Substitutions in a nanobody designed against a Schizophyllaceae expressed protein

The nanobody covered a surface built mostly from loops and strands on its target, an expressed protein from Schizophyllaceae. Aromatic and aliphatic side chains lay there among polar and charged groups. All structures and outcomes described here were computed, not measured in an assay.

Target sequence: MPCAFRLSVIVGPHLPNFGREGYAPTDLDWIHKDVDRDADVYLRVFRATEGGPSGNHWSADWRVGAMADGPMLAGLSAIRKLEVQQDPGHTHLTNWGPRTGMVDMMTAAAQDAFFLGRLSLPQRKHLERIAAWEPVRVPDGIWNCQHWLKSVLKKAVEAGLLEAETVARAVTAAAMVPNRKVTQAERDLGKNRYIL

Starting nanobody, numbered sequentially along the chain: QVQLVESGGGSVQPGESLRLSCQASGRGFIIIAMAWYRQAPGKQRELVARIFDDGSTNYGDSAWGRFTISRDNTRNTVYLQMTSLNVEDTAVYYCNGLVLRLDFPGRQFDYWGRGTQVTVSS

Folding the sequences together gives this model.
């Protein structure tokens, strides 16, 4: 018989169930499937508008689907991504496991990508398993998505999927990426754009 | 911030029709897709229908042939037209928005509405 869990008591430094509460974010894997060919895996930095470099969001990702090799629709690409995120209304990060989503490759995100390695599909599946099981810490005001990803990448090196020196260079470069400012043109463009 | 507000829920008899609406509001985002999900008591939330910014659509198994997702050309509103309703369609219907935020560009976010109740009873 399992021990009863008390909601007011969290044992250890990690959230239960990887922080999952409510419903998983959209996964577009069913329409943008990964393909059985080698792919370049990147550490990608998404620049926040505040908080310094530690406020930036990091993912490990690679392009997937038919658009991986073809022209981009409206500048968007499908990526398979390894990350943790803070869901709206939550005070903690959550590991929902690997997911496929869209990224705008015409932004700074395309320019803030640092090579991690060229991996076969089986190697990328192994990397996904490592990320899927990586714990999420109870919030302490310090630990963030970048620490989470560094831990995943360290385990990937230990598993022989990535080279330590390559990872170290990528992490060092990613840590130096500054925030960005929202331009007036972007503020003007930021009115609702619902479906054309 | 993005806000999604559902409306149009209510009680109907089997065989009747109902149209749900979801309006997105706020500033600083681009909508990639809008979707309807539903959750009946004791069941997992399931996709009903999705419409992408290019107009393409996907339907969940439960909606095939009976439900139509559409958008308003005046923007920011998505509809779910439900026909031939039966008691198994009783659920809370949730609007989902898949967006890119301009204050954190290139990164995809999911937003959820609070839901609207649909009840089909004889």
């Amino acid at each position: 018989m399992p021990c009863a869990f008390r909601l007011s008591v969290i044992v250890g430094p990690h959230l239960p169930n990887f922080g999952r509460e409510g419903y998983a974010p959209t996964d577009l894997d069913w329409i943008h499937k990964d393909v059985d060919r080698d792919a370049d895996v990147y550490l990608r930095v998404f620049r926040a508008t505040e908080g310094g470099p530690s406020g930036n969001h990091w993912s490990a990702d690679w392009r997937v689907g038919a658009m991986a090799d073809g022209p981009m629709l409206a500048g968007l690409s499908a990526i398979r991504k390894l990350e943790v995120q803070q869901d709206p209304g939550h005070t903690h990060l959550t590991n929902w496991g690997p997911r496929t989503g869209m990224v705008d490759m015409m932004t700074a995100a395309a320019q803030d990508a640092f090579f991690l390695g060229r991996l076969s599909l089986p190697q990328r599946k192994h990397l996904e398993r490592i990320a899927a099981w990586e714990p999420v810490r109870v919030p302490d005001g310090i630990w963030n998505c970048q620490h989470w990803l560094k831990s995943v990448l360290k385990k990937a090196v230990e598993a022989g999927l990535l080279e330590a020196e390559t990872v170290a260079r990528a992490v060092t470069a990613a840590a130096m990426v500054p925030n960005r400012k929202v331009t007036q043109a972007e503020r003007d463009l930021g009115k609702n754009r619902y479906i054309l | 911030q993005v806000q999604l507000v559902e409306s149009g829920g209510g009680s109907v008899q089997p065989g009747e029709s109902l149209r749900l609406s979801c309006q997105a509001s706020g500033r600083g985002f681009i909508i990639i897709a809008m979707a309807w999900y539903r959750q009946a008591p004791g069941k997992q939330r399931e996709l009903v229908a999705r419409i992408f910014d290019d107009g393409s659509t996907n339907y969940g198994d439960s909606a095939w042939g009976r439900f139509t997702i559409s958008r308003d050309n005046t923007r920011n509103t998505v509809y779910l037209q439900m026909t031939s309703l039966n008691v198994e369609d009783t659920a809370v219907y949730y609007c989902n928005g898949l967006v890119l935020r301009l204050d954190f560009p290139g990164r995809q976010f999911d937003y959820w509405g609070r839901g609207t109740q649909v009840t089909v009873s004889s």

In the starting design, CDR3 supplied most of the contacts, reaching target residues that included Thr26, Phe46, His57 and Met102. CDR1 lay against the target's C-terminal loop, CDR2 against its Trp30, and the framework against its Tyr23. Each mutant was compared with the reference, meaning the best design up to that point.

The first mutant carried Ile31→Thr in CDR1, where isoleucine had rested against target Tyr194. With this substitution, the complex was predicted to be more stable, and the mutant became the reference. Threonine lay against target Leu196 instead. A smaller, partly polar side chain may have fitted more easily beside the end of the target chain.

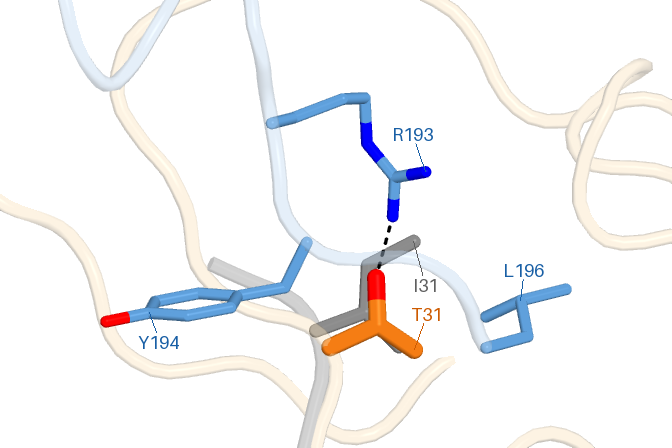
Ile31→Thr, with the old side chain in gray, the new one in orange, and target Arg193, Tyr194 and Leu196 in blue. Here and below, any dashes link polar atoms that lie close in one sampled model; the text goes by what most predictions agree on, which may be fewer bonds.

Phe29→Arg + Phe104→Tyr changed a CDR1 residue that grazed target Arg193 and a CDR3 residue that contacted target Ala48. On balance, predicted binding was about the same, and the reference was kept. Arg29 brushed target Gly190 and Tyr194, while Tyr104 met target Met1, Phe46, Arg47, Ala48 and His57. The wider contact brought no net gain, although opposing effects of the two substitutions could not be excluded.

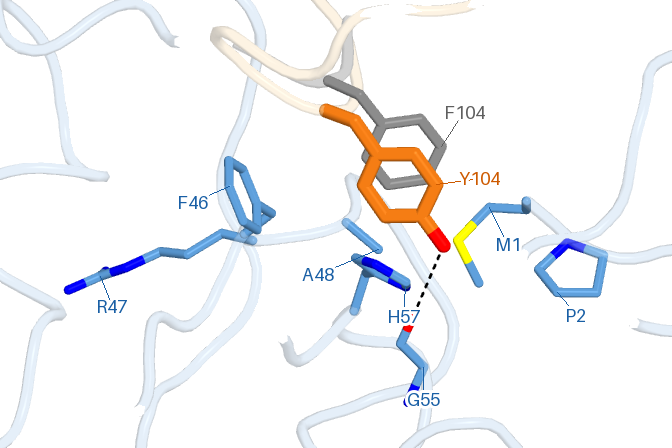
Phe104→Tyr beside target Met1, Phe46, Arg47, Ala48 and His57.

Leu102→Gln + Gln108→Tyr altered two CDR3 residues. Leu102 had touched target Glu186 and Leu189 and made a backbone hydrogen bond to target Arg180, while Gln108 had lain on target Gly101 and bonded to the backbone of target Met102. Under this pair, predicted affinity fell sharply, and neither substitution was retained. The binder could not be placed reliably. Loss of the leucine's nonpolar contact or the glutamine's hydrogen bond might have been responsible.

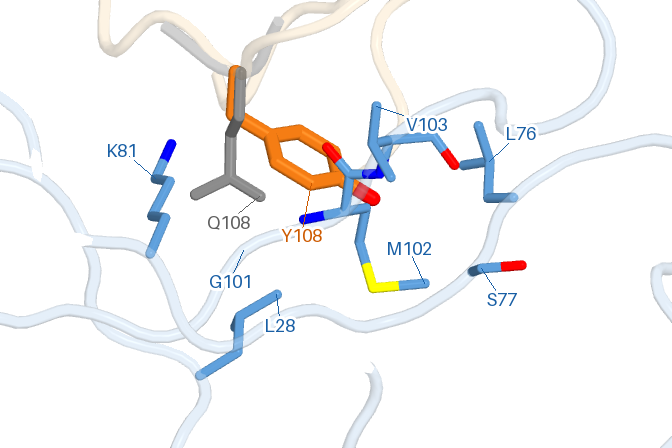
Gln108→Tyr laid onto the earlier design's pose, near target Lys81, Gly101, Met102 and Val103.

Asp110→Glu lengthened a CDR3 side chain that sat against target Pro25 and Thr26, hydrogen bonding to both the backbone and the side chain of Thr26. The substitution was predicted to weaken binding greatly and was dropped. No dependable model of the complex emerged. Since the charge was unchanged, the extra methylene probably suited this closely fitted polar site poorly.

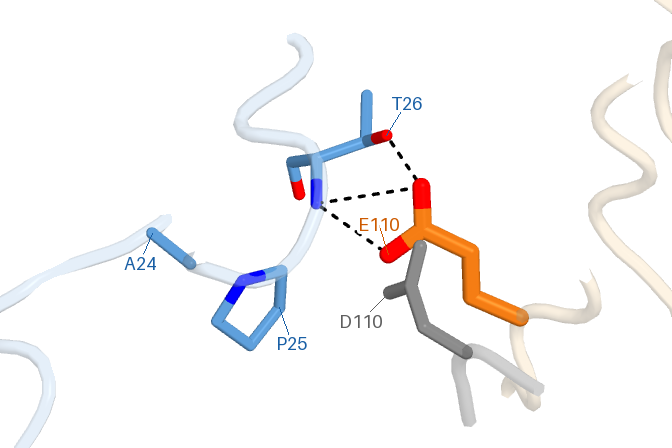
Asp110→Glu beside target Ala24, Pro25 and Thr26.

Leu102→Lys put a positive charge in place of the CDR3 leucine that contacted target Glu186 and Leu189. With it, the binder's modelled hold loosened severely, and the reference stood. The binding position was too uncertain to assign contacts. Any attraction to target Glu186 was apparently insufficient, perhaps because the site favored a compact nonpolar group or because target Arg180 repelled the lysine.

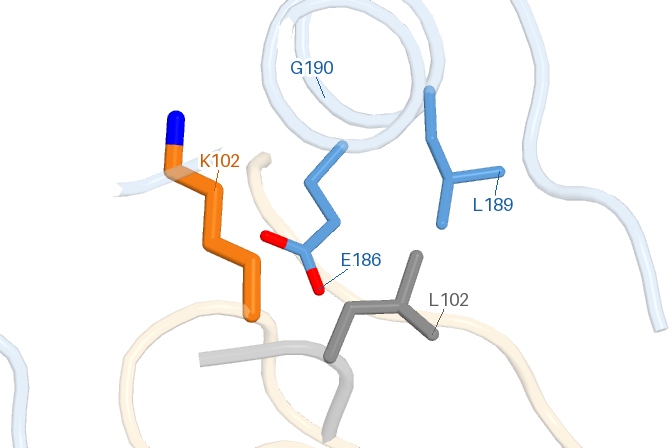
Leu102→Lys near target Glu186, Leu189 and Gly190.

Met34→Leu exchanged a CDR1 residue in contact with target Leu196. It was computed to be roughly neutral for binding and was not carried forward. Leucine touched the same target residue, suggesting that either hydrophobic side chain could serve there.

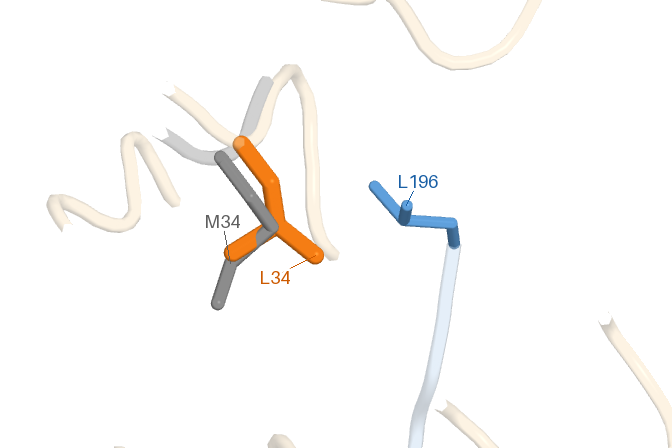
Met34→Leu next to target Leu196.

Phe52→Leu replaced a CDR2 aromatic residue that had no consistent contact with the target. Once the binder acquired it, the complex was predicted to be more stable, and this mutant became the reference. Leu52 settled against the target's Ile31. Binder Gln108 also gained packing with target Met102 and a backbone hydrogen bond to target Gln85. The smaller aliphatic group probably fitted a nonpolar spot that the rigid ring had not engaged.

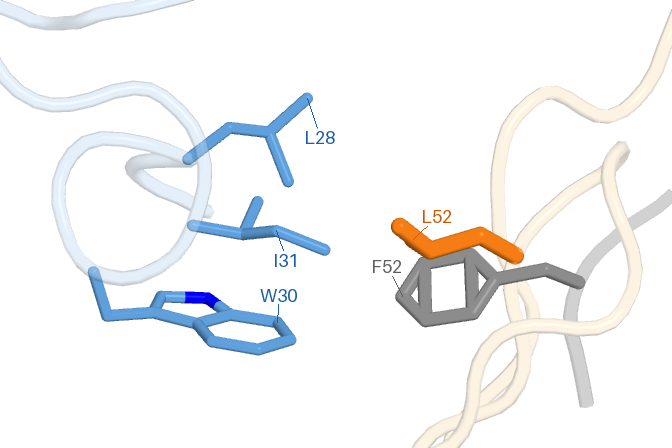
Phe52→Leu with target Leu28, Trp30 and Ile31.

Arg50→Ile + Asp53→Leu removed two charges from CDR2, where arginine had lain against target Trp30 and aspartate had only skimmed target Leu76. The net result was improved predicted binding, and both substitutions entered the reference. Ile50 kept the Trp30 contact, and Leu53 reached target Met72 and Leu73. The binder shifted, losing the backbone hydrogen bond from its Leu102 to target Arg180. Nonpolar side chains plausibly matched this hydrophobic patch better, but neither substitution was tested alone.

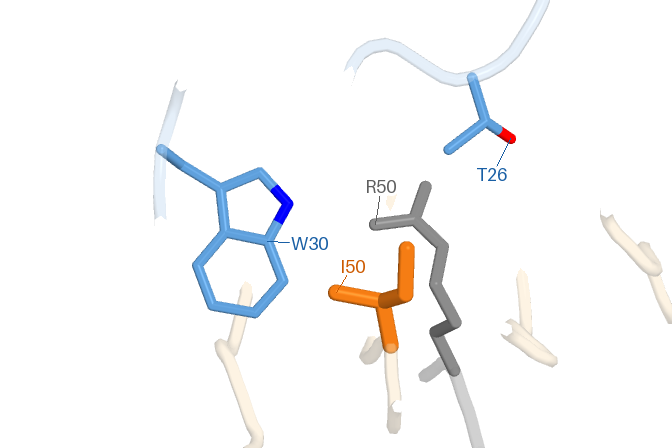
Arg50→Ile beside target Thr26 and Trp30.

Pro105→Gly removed a CDR3 ring that had leaned on target Arg180. Under this substitution, predicted affinity rose, and the mutant became the reference. Glycine made only glancing contact with target Phe46, Thr107, Ala109 and Arg180. However, the binder moved so that its Arg107 hydrogen bonded to target Gln85 and its Phe109 packed against the same residue. Added backbone freedom may have let the neighboring part of the loop seat better.

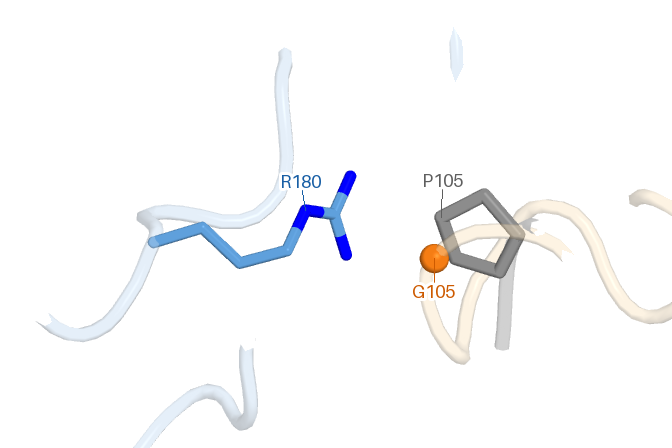
Pro105→Gly next to target Arg180.

Leu102→Trp enlarged a CDR3 residue that by then lightly touched target Asp104, Thr107, Arg180 and Glu186. It was predicted to weaken binding and was set aside. Tryptophan made fuller contact with target Thr107, Glu186 and Gly190, so the contacts did not explain the decline. Taken with the lysine result, this suggested a preference for a medium-sized nonpolar residue.

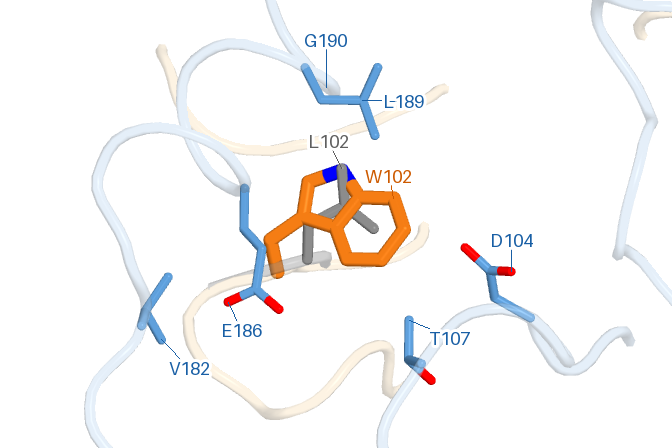
Leu102→Trp among target Asp104, Thr107, Glu186 and Gly190.

Leu100→Ile moved the branch point of a CDR3 side chain that rested on target Asp104. With this change, the predicted hold on the target loosened greatly, and leucine was kept. Isoleucine only grazed target Leu76 and Asp104, and binder Arg107, Gln108 and Phe109 all lost their interactions with target Gln85. Branching next to the backbone may have altered the loop's shape, a cost that new contacts with target Glu186 and Leu189 did not offset.

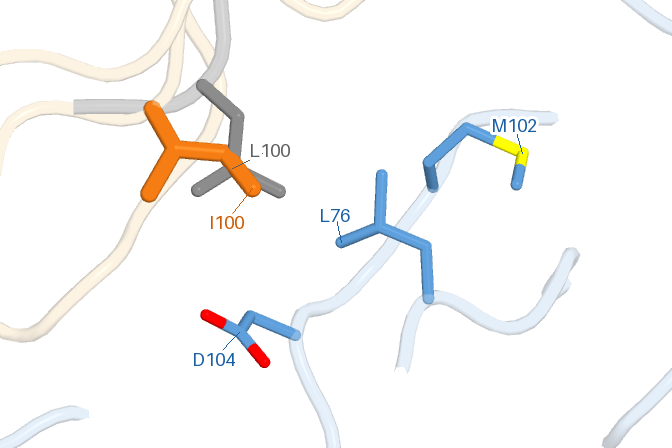
Leu100→Ile with target Leu76, Met102 and Asp104.

Asp103→Glu + Asp110→Glu extended two CDR3 acids, the first without a lasting target contact and the second bound at target Pro25 and Thr26. The pair was computed to be unfavorable for binding and was not adopted. Glu103 reached target Val182, and Glu110 preserved the aspartate's contacts. However, hydrogen bonds were lost from binder Asn96 to target Thr26 and from binder Arg107 and Gln108 to target Gln85. Accommodating the longer residue 110 may have displaced the loop, consistent with the earlier single mutant, although Glu103 could have contributed.

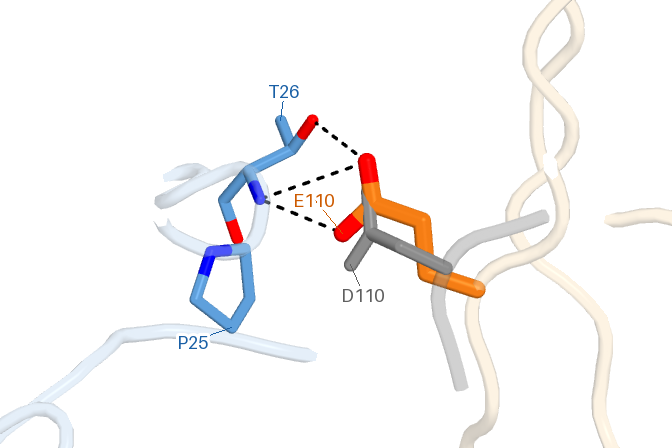
Asp110→Glu against target Pro25 and Thr26.

Gly28→Glu added an acidic side chain at a CDR1 position with no persistent target contact. The resulting complex was expected to be less stable, so the reference was unchanged. Glu28 contacted target Val182 and formed a salt bridge with target Arg187. Meanwhile, binder Arg107 and Phe109 let go of target Gln85, and Gln108 lost its packing with target Met102. These CDR3 losses apparently outweighed the new charge pair.

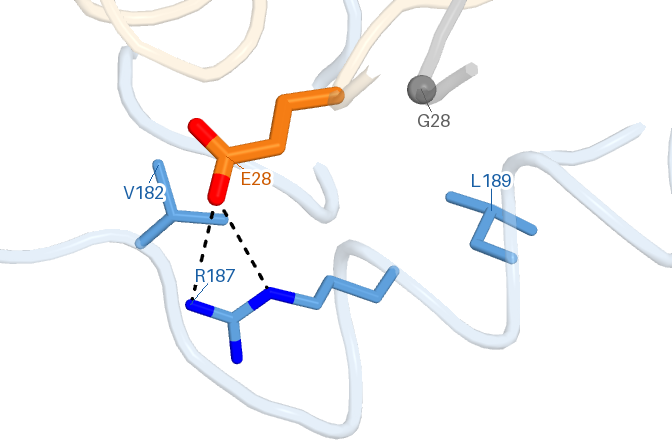
Gly28→Glu near target Val182, Arg187 and Leu189.

Asn58→Asp introduced a charge where CDR2 lay against target Trp30. Overall, predicted binding was essentially unaffected, and asparagine stayed in the reference. Aspartate maintained the Trp30 contact, which probably depended more on the shape the two residues share than on charge.

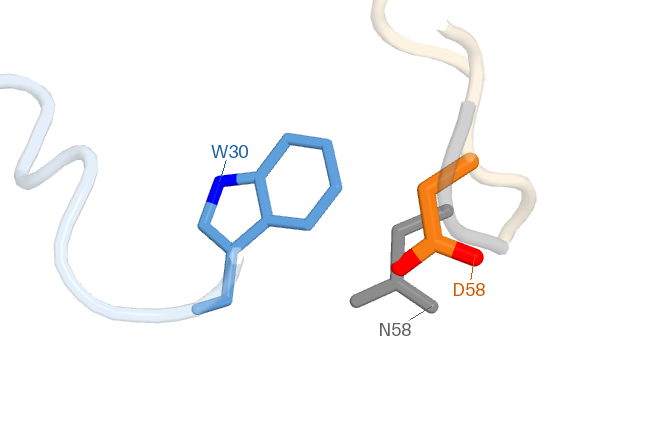
Asn58→Asp beside target Trp30.

Gly26→Arg + Leu100→Val changed a CDR1 glycine, then without regular target contact, and the CDR3 leucine on target Asp104. Under these substitutions, computed affinity dropped steeply, and both were discarded. Arg26 found no stable partner, and Val100 lay against target Leu76. The binder shifted and gained contacts elsewhere, but its residues 107 to 109 lost their interactions with target Gln85. Valine branches as isoleucine does, so the shared loss pointed to position 100, though an effect of Arg26 remained possible.

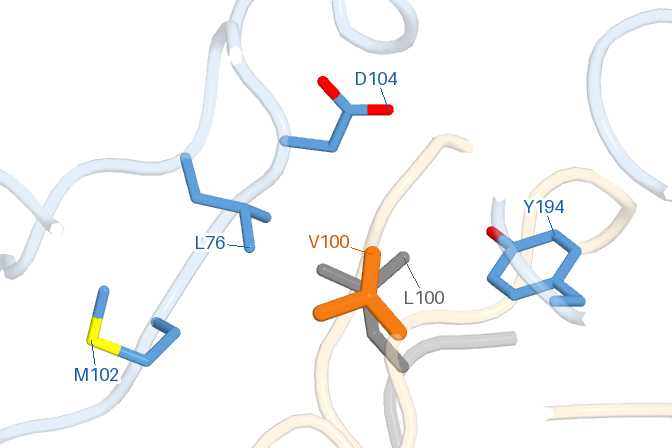
Leu100→Val with target Leu76, Met102, Asp104 and Tyr194.

Gly28→Leu placed a hydrophobic side chain at the CDR1 position where glycine had not steadily engaged the target. It was predicted to weaken binding and was not retained. Leucine skimmed target Val182, Glu186 and Arg187. Binder Gly105 gained a backbone hydrogen bond with target Arg47, but Gln108 and Phe109 lost their packing against target Met102 and Gln85, respectively. Since glutamate had also disturbed these contacts, glycine's small size or flexibility probably mattered here.

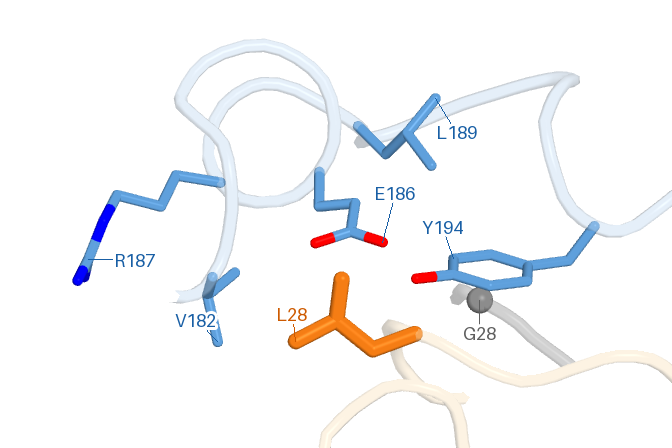
Gly28→Leu near target Val182, Glu186 and Arg187.

Arg27→Tyr replaced a CDR1 residue in marginal contact with target Arg187. With it, the modelled hold on the target loosened, and arginine was kept. Tyrosine only brushed target Arg187, Gly190 and Lys191. These faint contacts did not account for the result.

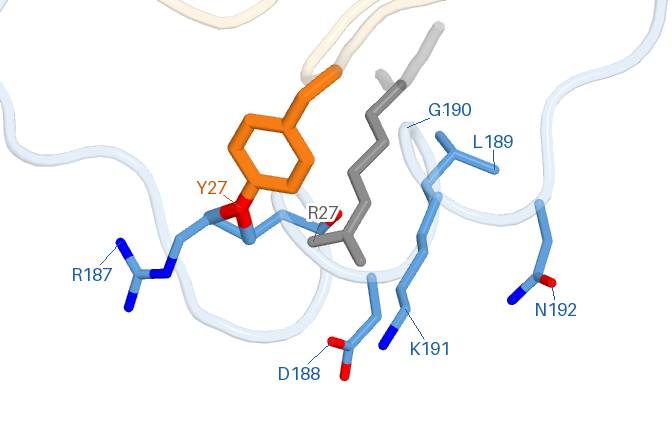
Arg27→Tyr alongside target Arg187, Gly190 and Lys191.

The best design overall was the reference established by Pro105→Gly. It carried Ile31→Thr + Arg50→Ile + Phe52→Leu + Asp53→Leu + Pro105→Gly, had a confidently modelled interface, and was predicted to bind far better than the starting nanobody.

Final sequence: QVQLVESGGGSVQPGESLRLSCQASGRGFITIAMAWYRQAPGKQRELVAIILLDGSTNYGDSAWGRFTISRDNTRNTVYLQMTSLNVEDTAVYYCNGLVLRLDFGGRQFDYWGRGTQVTVSS

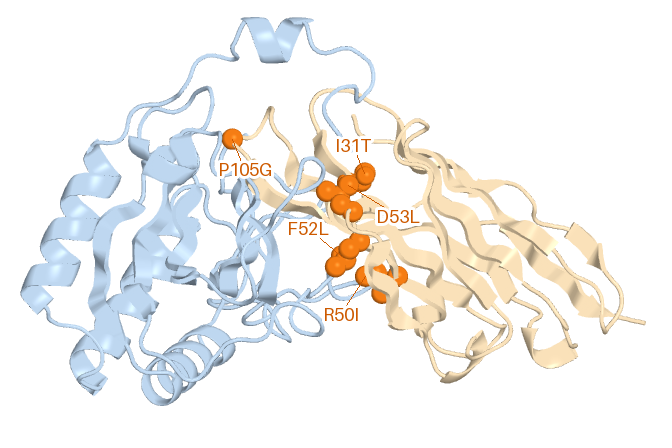
The final complex, with the target in pale blue, the binder in pale orange, and side chains that differ from the start as orange spheres.

Taken together, the predictions favored a binder anchored by CDR3. Its short acid, Asp110, hydrogen bonded to target Thr26, with Asn96 and Leu98 engaging the same residue. Binder Arg107 lay against target Phe46 and His57, Gln108 against target Gly101 and Met102, and Phe109 against target Pro88, and all three also engaged target Gln85. Leucine was preferred at binder positions 100 and 102, and glycine at 105. In CDR2, the predictions favored aliphatic residues at 52 and, as a pair, at 50 and 53, facing target Trp30, Ile31 and Leu73. In CDR1 they favored arginine at 27, glycine at 28 and threonine at 31, while binder positions 34 and 58 tolerated conservative substitutions.

The predictions disfavored a longer acid at binder position 110, branching next to the backbone at 100, lysine or tryptophan at 102, and the side chains tried at 28. New peripheral contacts, even a salt bridge, did not improve predicted binding when CDR3 also lost interactions with target Gln85.